Student: The binder covers a largely hydrophobic stretch of strands and loops on a DUF2190 domain-containing protein from Hyphomicrobiales.

Target: MDRLLIKTATAGGSIAHRRFVKFSADGTIVQASAATDLIVGVSDCPNGAVTGERADYILLGIAEIDIGGTVARGAFVTSDANGKAVAAAPASGANAVTAGQMRVSAVGGDIAEIFVHTGMMQGA

Starting minibinder: GELTAEDQELFEEFAEEMEEIADEFIEAKRDGGEDKEEAMRKAQRAIQSAFFNFAEELEERMEGWDEEREERFLNRFEEAMMEWVEEWADAAS

This is the structural model for those sequences.
């Protein structure tokens, strides 16, 4: 399996390659910036995208993503402030909508593979 | 556009599985304590497994689909996914 489901939307701002994205309006995506964002997928924009440009994003499948901090293989991930993958760690009783599962361990600054899928986690 | 009967069935089987997992999550949220924590982890793993199995089946089914058929399915999948995501975020708050 590789990148399986890929769509195109209009960029509503600057989107780097290999970053989590979210909708900002119907048909418009922006780079995600918080763990509480409702992430729709991972950008597949080798040259990035800016406002008004077409931006591809992966909704389901195996994708590369920029890593924002240390993650273990099998960890469920969400977005840091820069749309990079970090382990989901919601506060006690709070929910995180997660955006995939790490296929390998990685550290901040790495590019690593995730299985892109939406999910849910609640803090202990 | 509407999905073919075959594609609709594939999508609906997956959607029913996701709804069942969500129902288990809601029941676990009401219980609290250690049972709640284990039920939440179980639901999280169940969601991942369901998406992975669905992706494997879809990859096989999509072999030979034209672009319009793929686009219709993608649109339906994205719509449902975002509804689930919003519902999950609300239910767990």
């Amino acid at each position: 399996m590789d990148r399986l489901l890929i769509k195109t939307a209009t960029a509503g701002g600057s989107i780097a390659h290999r970053r989590f994205v979210k909708f900002s309006a119907d048909g418009t995506i922006v780079q995600a910036s918080a763990a509480t964002d409702l992430i729709v997928g991972v950008s597949d924009c080798p040259n990035g995208a800016v406002t008004g440009e077409r931006a591809d994003y992966i909704l389901l499948g195996i994708a590369e993503i920029d890593i924002g901090g240390t993650v273990a293989r099998g960890a469920f991930v969400t977005s840091d402030a820069n749309g990079k993958a970090v382990a989901a760690a919601p506060a006690s009783g709070a929910n995180a909508v997660t955006a995939g599962q790490m296929r390998v361990s990685a550290v901040g600054g790495d590019i690593a593979e995730i299985f892109v899928h939406t999910g849910m986690m609640q803090g202990a | 556009g509407e999905l073919t009967a075959e594609d609709q069935e594939l999508f609906e089987e997956f959607a029913e599985e996701m709804e069942e997992i969500a129902d288990e999550f809601i029941e676990a949220k009401r219980d609290g304590g250690e049972d709640k924590e284990e039920a939440m982890r179980k639901a999280q793993r169940a969601i991942q497994s369901a998406f992975f199995n669905f992706a494997e089946e879809l990859e096989e089914r999509m072999e030979g689909w034209d672009e319009e058929r793929e686009e219709r399915f993608l649109n339906r999948f994205e719509e449902a996914m975002m509804e689930w995501v919003e519902e999950w975020a609300d239910a767990a708050s």

Tutor: Its second and third helices lie against that surface. Every structure and binding effect here is computed, not measured.

Student: In binder helix 2, E37 grazes target A124. Would E37→A hurt binding?

Tutor: No, the prediction shows no real effect. Alanine brushes target Q122, and this edge position seems to contribute little. E37 stays.

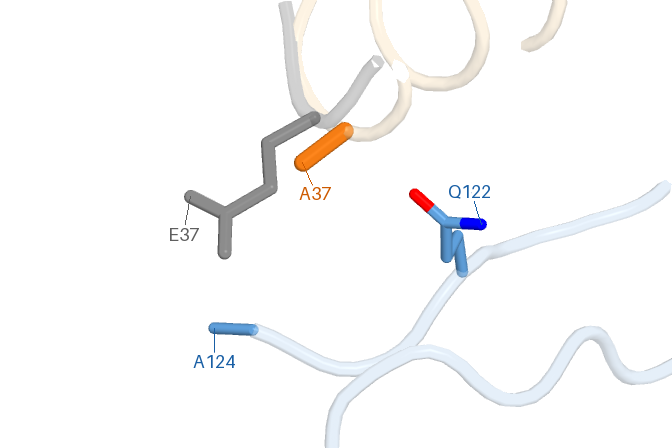
E37→A beside target Q122 and A124, with the old side chain gray, the new orange and target residues blue. Each close-up shows one of several predicted models, with close polar atoms joined by dashes; the description keeps to bonds found in a majority of the models.

Student: I'm planning Q44→F, L58→S, E78→L and A92→V. In helix 2, Q44 touches target F76 and M121, and L58 target L4 and L5. In helix 3, E78 salt-bridges target K7 and hydrogen-bonds Y57, while A92 meets target N95. What happens?

Tutor: Predicted binding falls sharply. No reliable pose emerges, so contacts can't explain why.

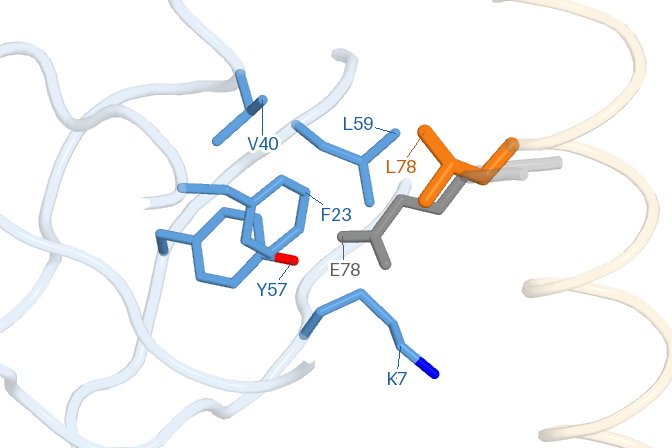
E78→L with target K7, F23, V40, Y57 and L59.

Student: L74, in helix 3, rests on target L5 and K7. Is L74→A worth pursuing?

Tutor: Yes, it's predicted to bind better, and it joins the working design. Alanine keeps both contacts, and binder F73 now reaches target L5. Less bulk may let the helix settle closer.

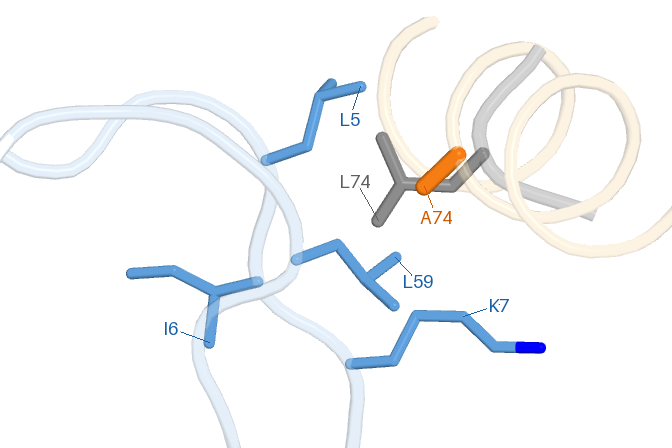
L74→A with target L5, I6, K7 and L59.

Student: F52, in helix 2, lies against target M1 and F115. Would F52→W hurt?

Tutor: No, expect little change. Tryptophan adds target I62 and R103, but the extra reach apparently buys nothing, so F52 stays.

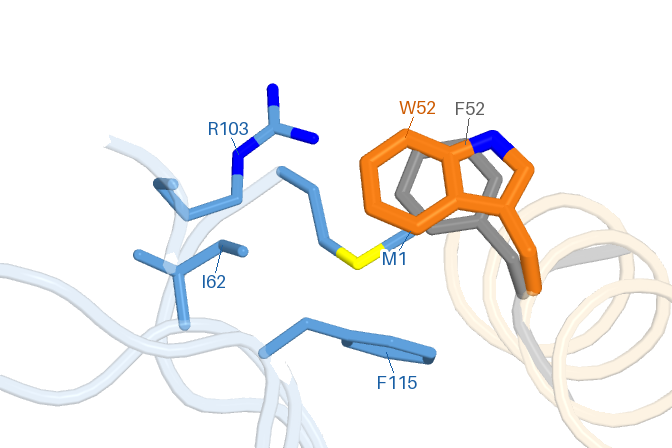
F52→W with target M1, I62, R103 and F115.

Student: A89, in helix 3, skims target L38 and V97. What happens with A89→M?

Tutor: Modelled binding stays put, so we keep alanine. Methionine reaches target N95, V97 and M120, but binder F73, M81 and M82 lose contacts, perhaps cancelling the gain.

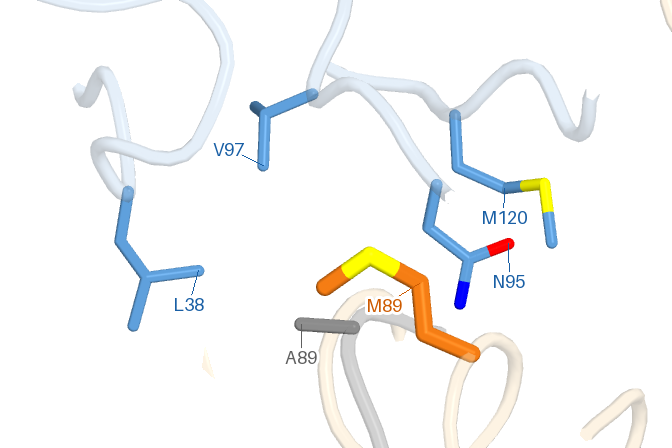
A89→M with target L38, N95, V97 and M120.

Student: L58 now sits on target L5. Is L58→V worth pursuing?

Tutor: No, it's predicted to bind worse. Valine touches target L4 instead, and binder M82 loses target V40. Leucine's longer reach probably matters.

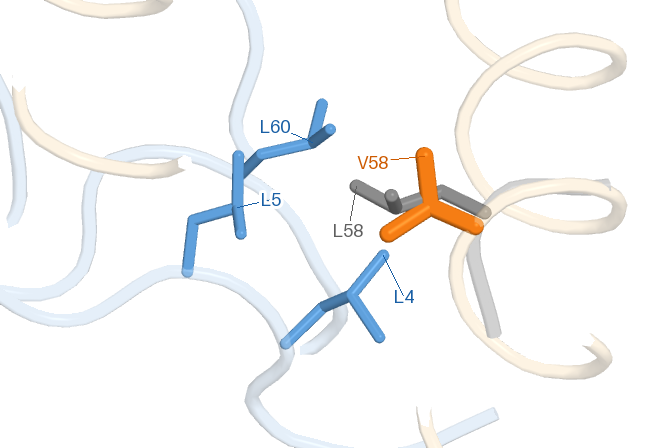
L58→V with target L4, L5 and L60.

Student: Would Q44→N, Q48→A, M62→E and M82→V hurt? Both glutamines touch target F76, with Q48 also hydrogen-bonding target Q101. M62 covers target L5, and M82 target F23 and V40.

Tutor: Yes, they're predicted to hurt. N44 and A48 keep only target F76, V82 loses target V40, and E62 hardly reaches the target's leucines. Charge may suit that greasy patch poorly, but this round isolates no mutation.

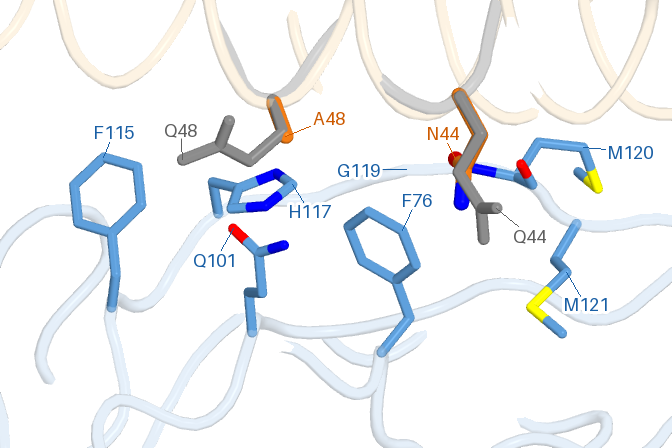
Q48→A and Q44→N with target F76, Q101, H117 and M121.

Student: I'm planning Q48→L, A74→F, V85→S and W88→N. Q48 meets target F76, Q101 and H117, and A74 target L5 and K7. Along helix 3, V85 touches target L38, V97 and T118, and W88 target T118 through M120. What happens?

Tutor: Computed binding decreases. L48 shifts toward target F115 and F74 adds target I6, while S85 and N88 both lose target T118. Small polar side chains may cover that loop poorly, though any of these mutations could contribute.

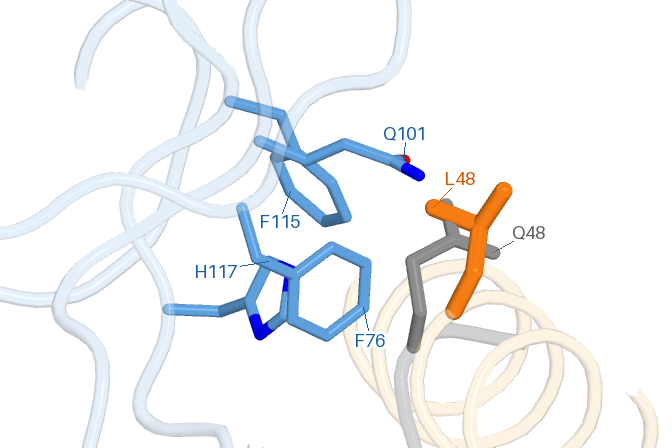
Q48→L with target F76, Q101, F115 and H117.

Student: Is L58→A with E59→Q, M62→Y and E86→L worth pursuing? L58 and M62 share target L5, E59 touches target M1 and L4, and E86 grazes target L38.

Tutor: No, predicted binding is far worse. A58 and Y62 only brush target L4, Q59 keeps just target M1, and L86 has no lasting contact. Uncovering target L5 is a plausible cause.

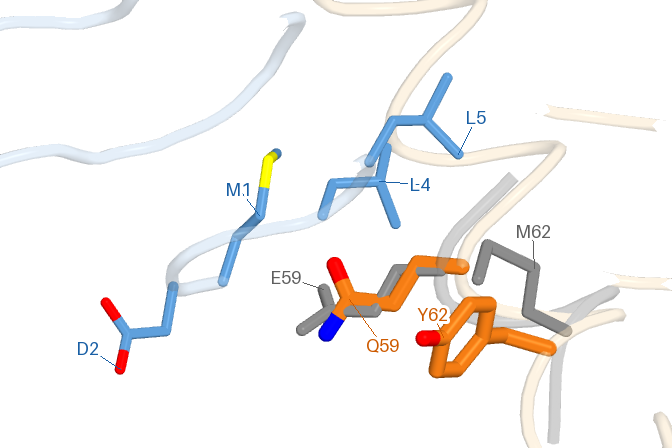
E59→Q and M62→Y with target M1, D2, L4 and L5.

Student: Would F51→M, F54→I, E59→Y and F77→L hurt? F51 meets target F115, H117 and T118, and E59 target M1 and L4. F54 and F77 converge on target L60, with F77 also covering target L5 and L59.

Tutor: Yes, they're predicted to hurt badly. M51 loses target T118, Y59 moves to target D2 and R3, and I54 and L77 make only glancing contact. The rings at 54 and 77 probably fill space that smaller side chains can't, though neither is changed alone.

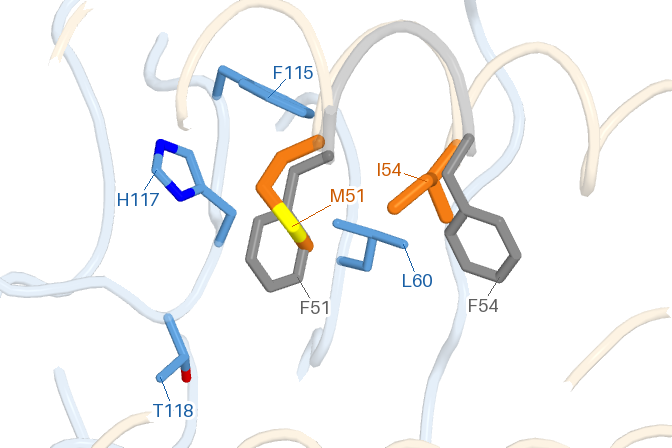
F51→M and F54→I with target L60, F115, H117 and T118.

Student: What happens with L58→M, M82→L, E86→D and A92→Q? L58 touches target L5, M82 target F23 and V40, and A92 target N95, while E86 skims target L38.

Tutor: Modelled binding decreases. M58 adds target L4, and Q92 hydrogen-bonds the backbone of target Q122, but L82 shifts to target L38 and D86 loses touch. The lost hydrophobic packing may outweigh the gains.

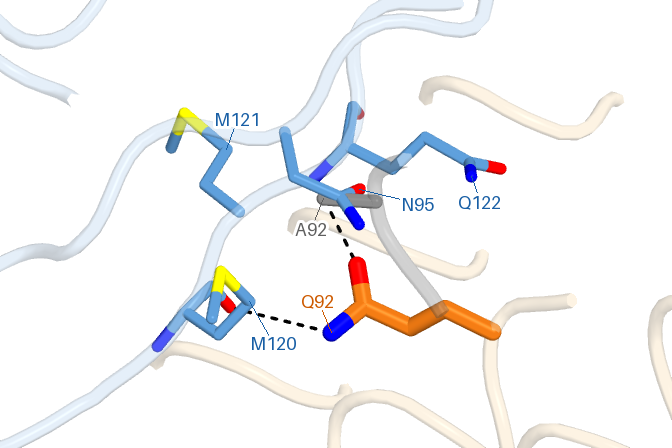
A92→Q with target N95, M120, M121 and Q122, the old binder laid onto the new pose.

Student: Is E37→H with E59→D, E78→D and A91→I worth pursuing? E37 and A91 graze target A124 and N95 respectively. E59 meets target M1 and L4, and E78 nestles among target K7, F23, V40, Y57 and L59.

Tutor: No, it's expected to bind far worse. H37 hydrogen-bonds target Q122, D59 keeps its partners, and I91 has none. D78 retains the salt bridge but loses target F23, V40 and Y57, suggesting that length matters there as well as charge.

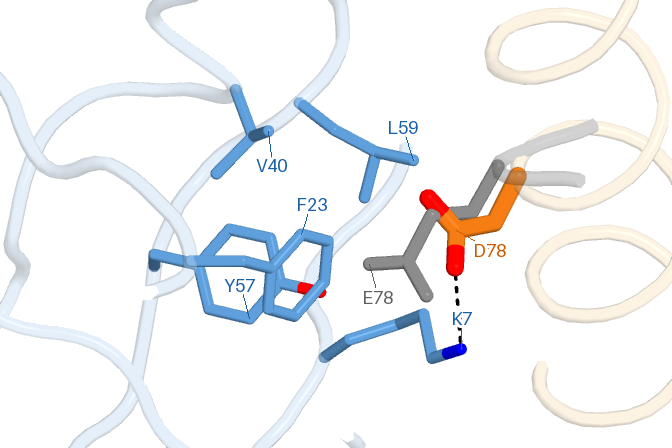
E78→D with target K7, F23, V40, Y57 and L59.

Student: A55, in helix 2, sits against target M1, L60 and F115. Would A55→I hurt?

Tutor: Yes, it's predicted to hurt. Isoleucine trades target F115 for L4, and binder Q48 and F51 lose contacts. The branched side chain probably crowds a tight spot and shifts the helix.

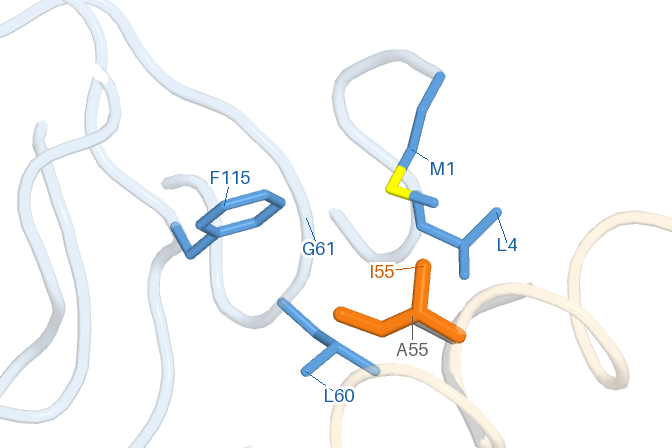
A55→I with target M1, L4, L60, G61 and F115.

Student: I'm planning F73→V in helix 3, where the ring leans on target L5. What happens?

Tutor: Predicted binding stays put. Valine scarcely reaches target L5, so that contact looks dispensable. The working design keeps F73.

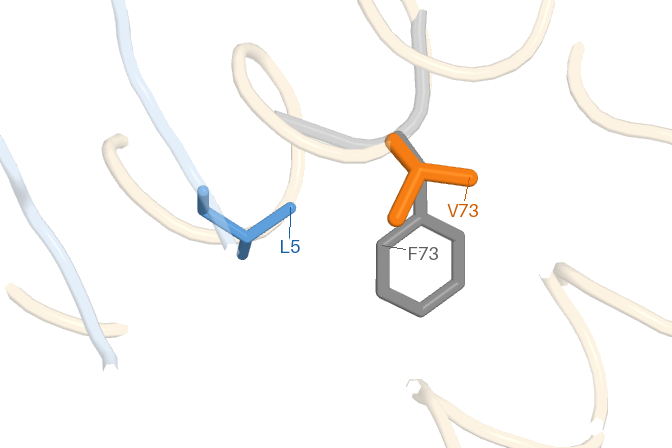
F73→V with target L5.

Student: Is Q48→A with F51→Q, V85→M and A92→V worth pursuing? Q48 touches target F76, Q101 and H117, and F51 target F115, H117 and T118. V85 meets target L38, V97 and T118, and A92 target N95.

Tutor: Yes, it's predicted to bind better, and all four enter the working design. Q51 keeps the ring's partners and hydrogen-bonds the backbone of target T118. M85 lies along target T118 through M120, V92 reaches target Q122, and A48 keeps only target F76. Binder W88 also gains a hydrogen bond to target M120's backbone. A closer fit to that loop may explain the gain, but the credit belongs to the set.

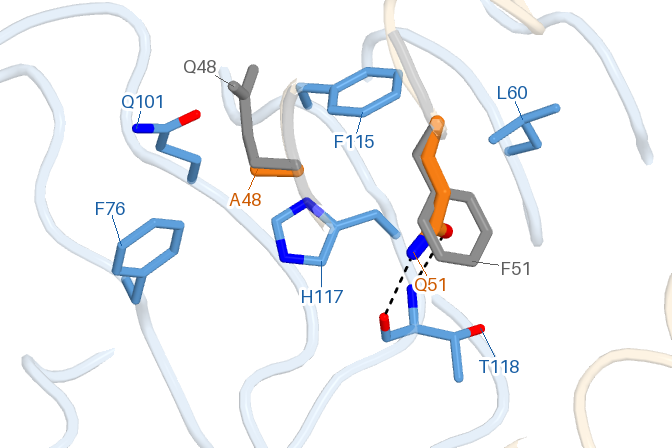
F51→Q and Q48→A with target F76, Q101, F115, H117 and T118.

Student: Would F52→Y, F54→Y, A74→Q and M82→F hurt? F52 touches target M1 and F115, F54 target L60, A74 target L5 and K7, and M82 target F23.

Tutor: Yes, the predicted loss is large. Y52 keeps its partners, Q74 hydrogen-bonds target I6's backbone, and F82 adds target V40, but Y54 leaves target L60. A hydroxyl at that hydrophobic spot, or bulk at 74, could be responsible.

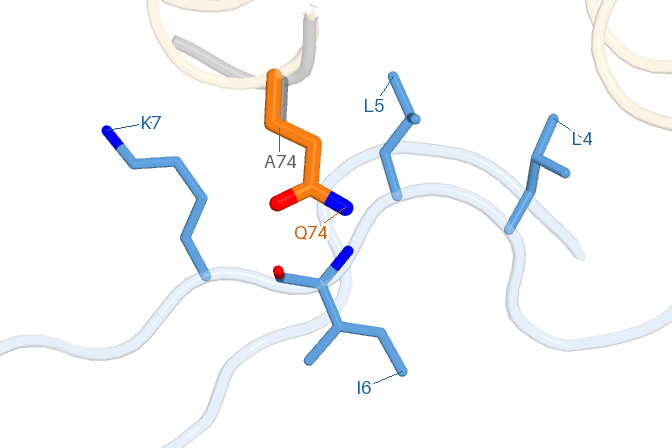
A74→Q with target L4, L5, I6 and K7.

Student: M40, in helix 2, now rests on target M121. What happens with M40→T?

Tutor: Computed binding decreases. Threonine touches target Q122 instead, and binder Q51 and W84 lose their packing against target T118. Methionine's long side chain may help seat the binder along that loop.

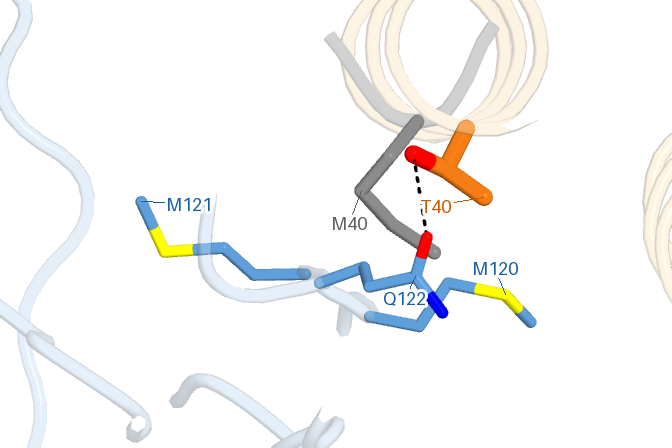
M40→T with target M120, M121 and Q122.

Student: Which design comes out best?

Tutor: The one carrying Q48→A, F51→Q, L74→A, V85→M and A92→V. It's predicted to bind far better than the start, with a confidently modelled interface.

Final design: GELTAEDQELFEEFAEEMEEIADEFIEAKRDGGEDKEEAMRKAQRAIASAQFNFAEELEERMEGWDEEREERFANRFEEAMMEWMEEWADAVS

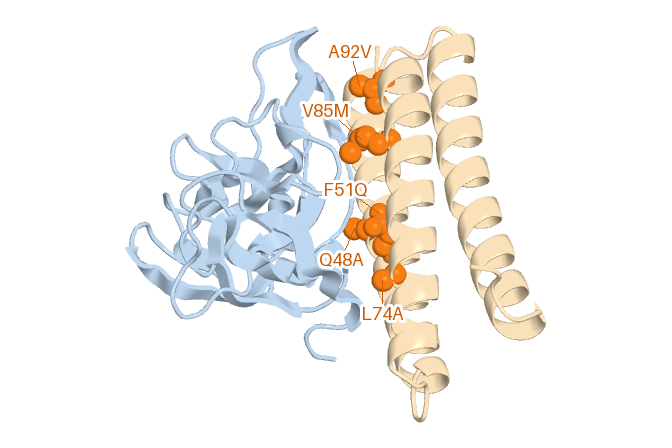
The final complex, with the target pale blue, the binder pale orange and side chains that differ from the start as orange spheres.

Student: So what does this target want from a binder?

Tutor: The predictions favor hydrophobic cover over target L4, L5, L59 and L60, supplied by binder F54, L58, M62 and F77, with small alanines at 55 and 74. They favor glutamate at 78, long enough to reach both target K7 and Y57. Along target T118 through Q122, they favor packing from binder M40 and M85, plus hydrogen bonds from binder Q51 and W88 to the target's backbone.

Of these, only positions 40, 55, 58 and 74 are supported by single mutations; the rest are inferred from combinations. The predictions argue against bulk at 55 or 74, shorter side chains at 40, 58 or 78, and replacing the phenylalanines at 54 and 77. Extra contacts from larger residues at 52 or 89 bring no predicted gain.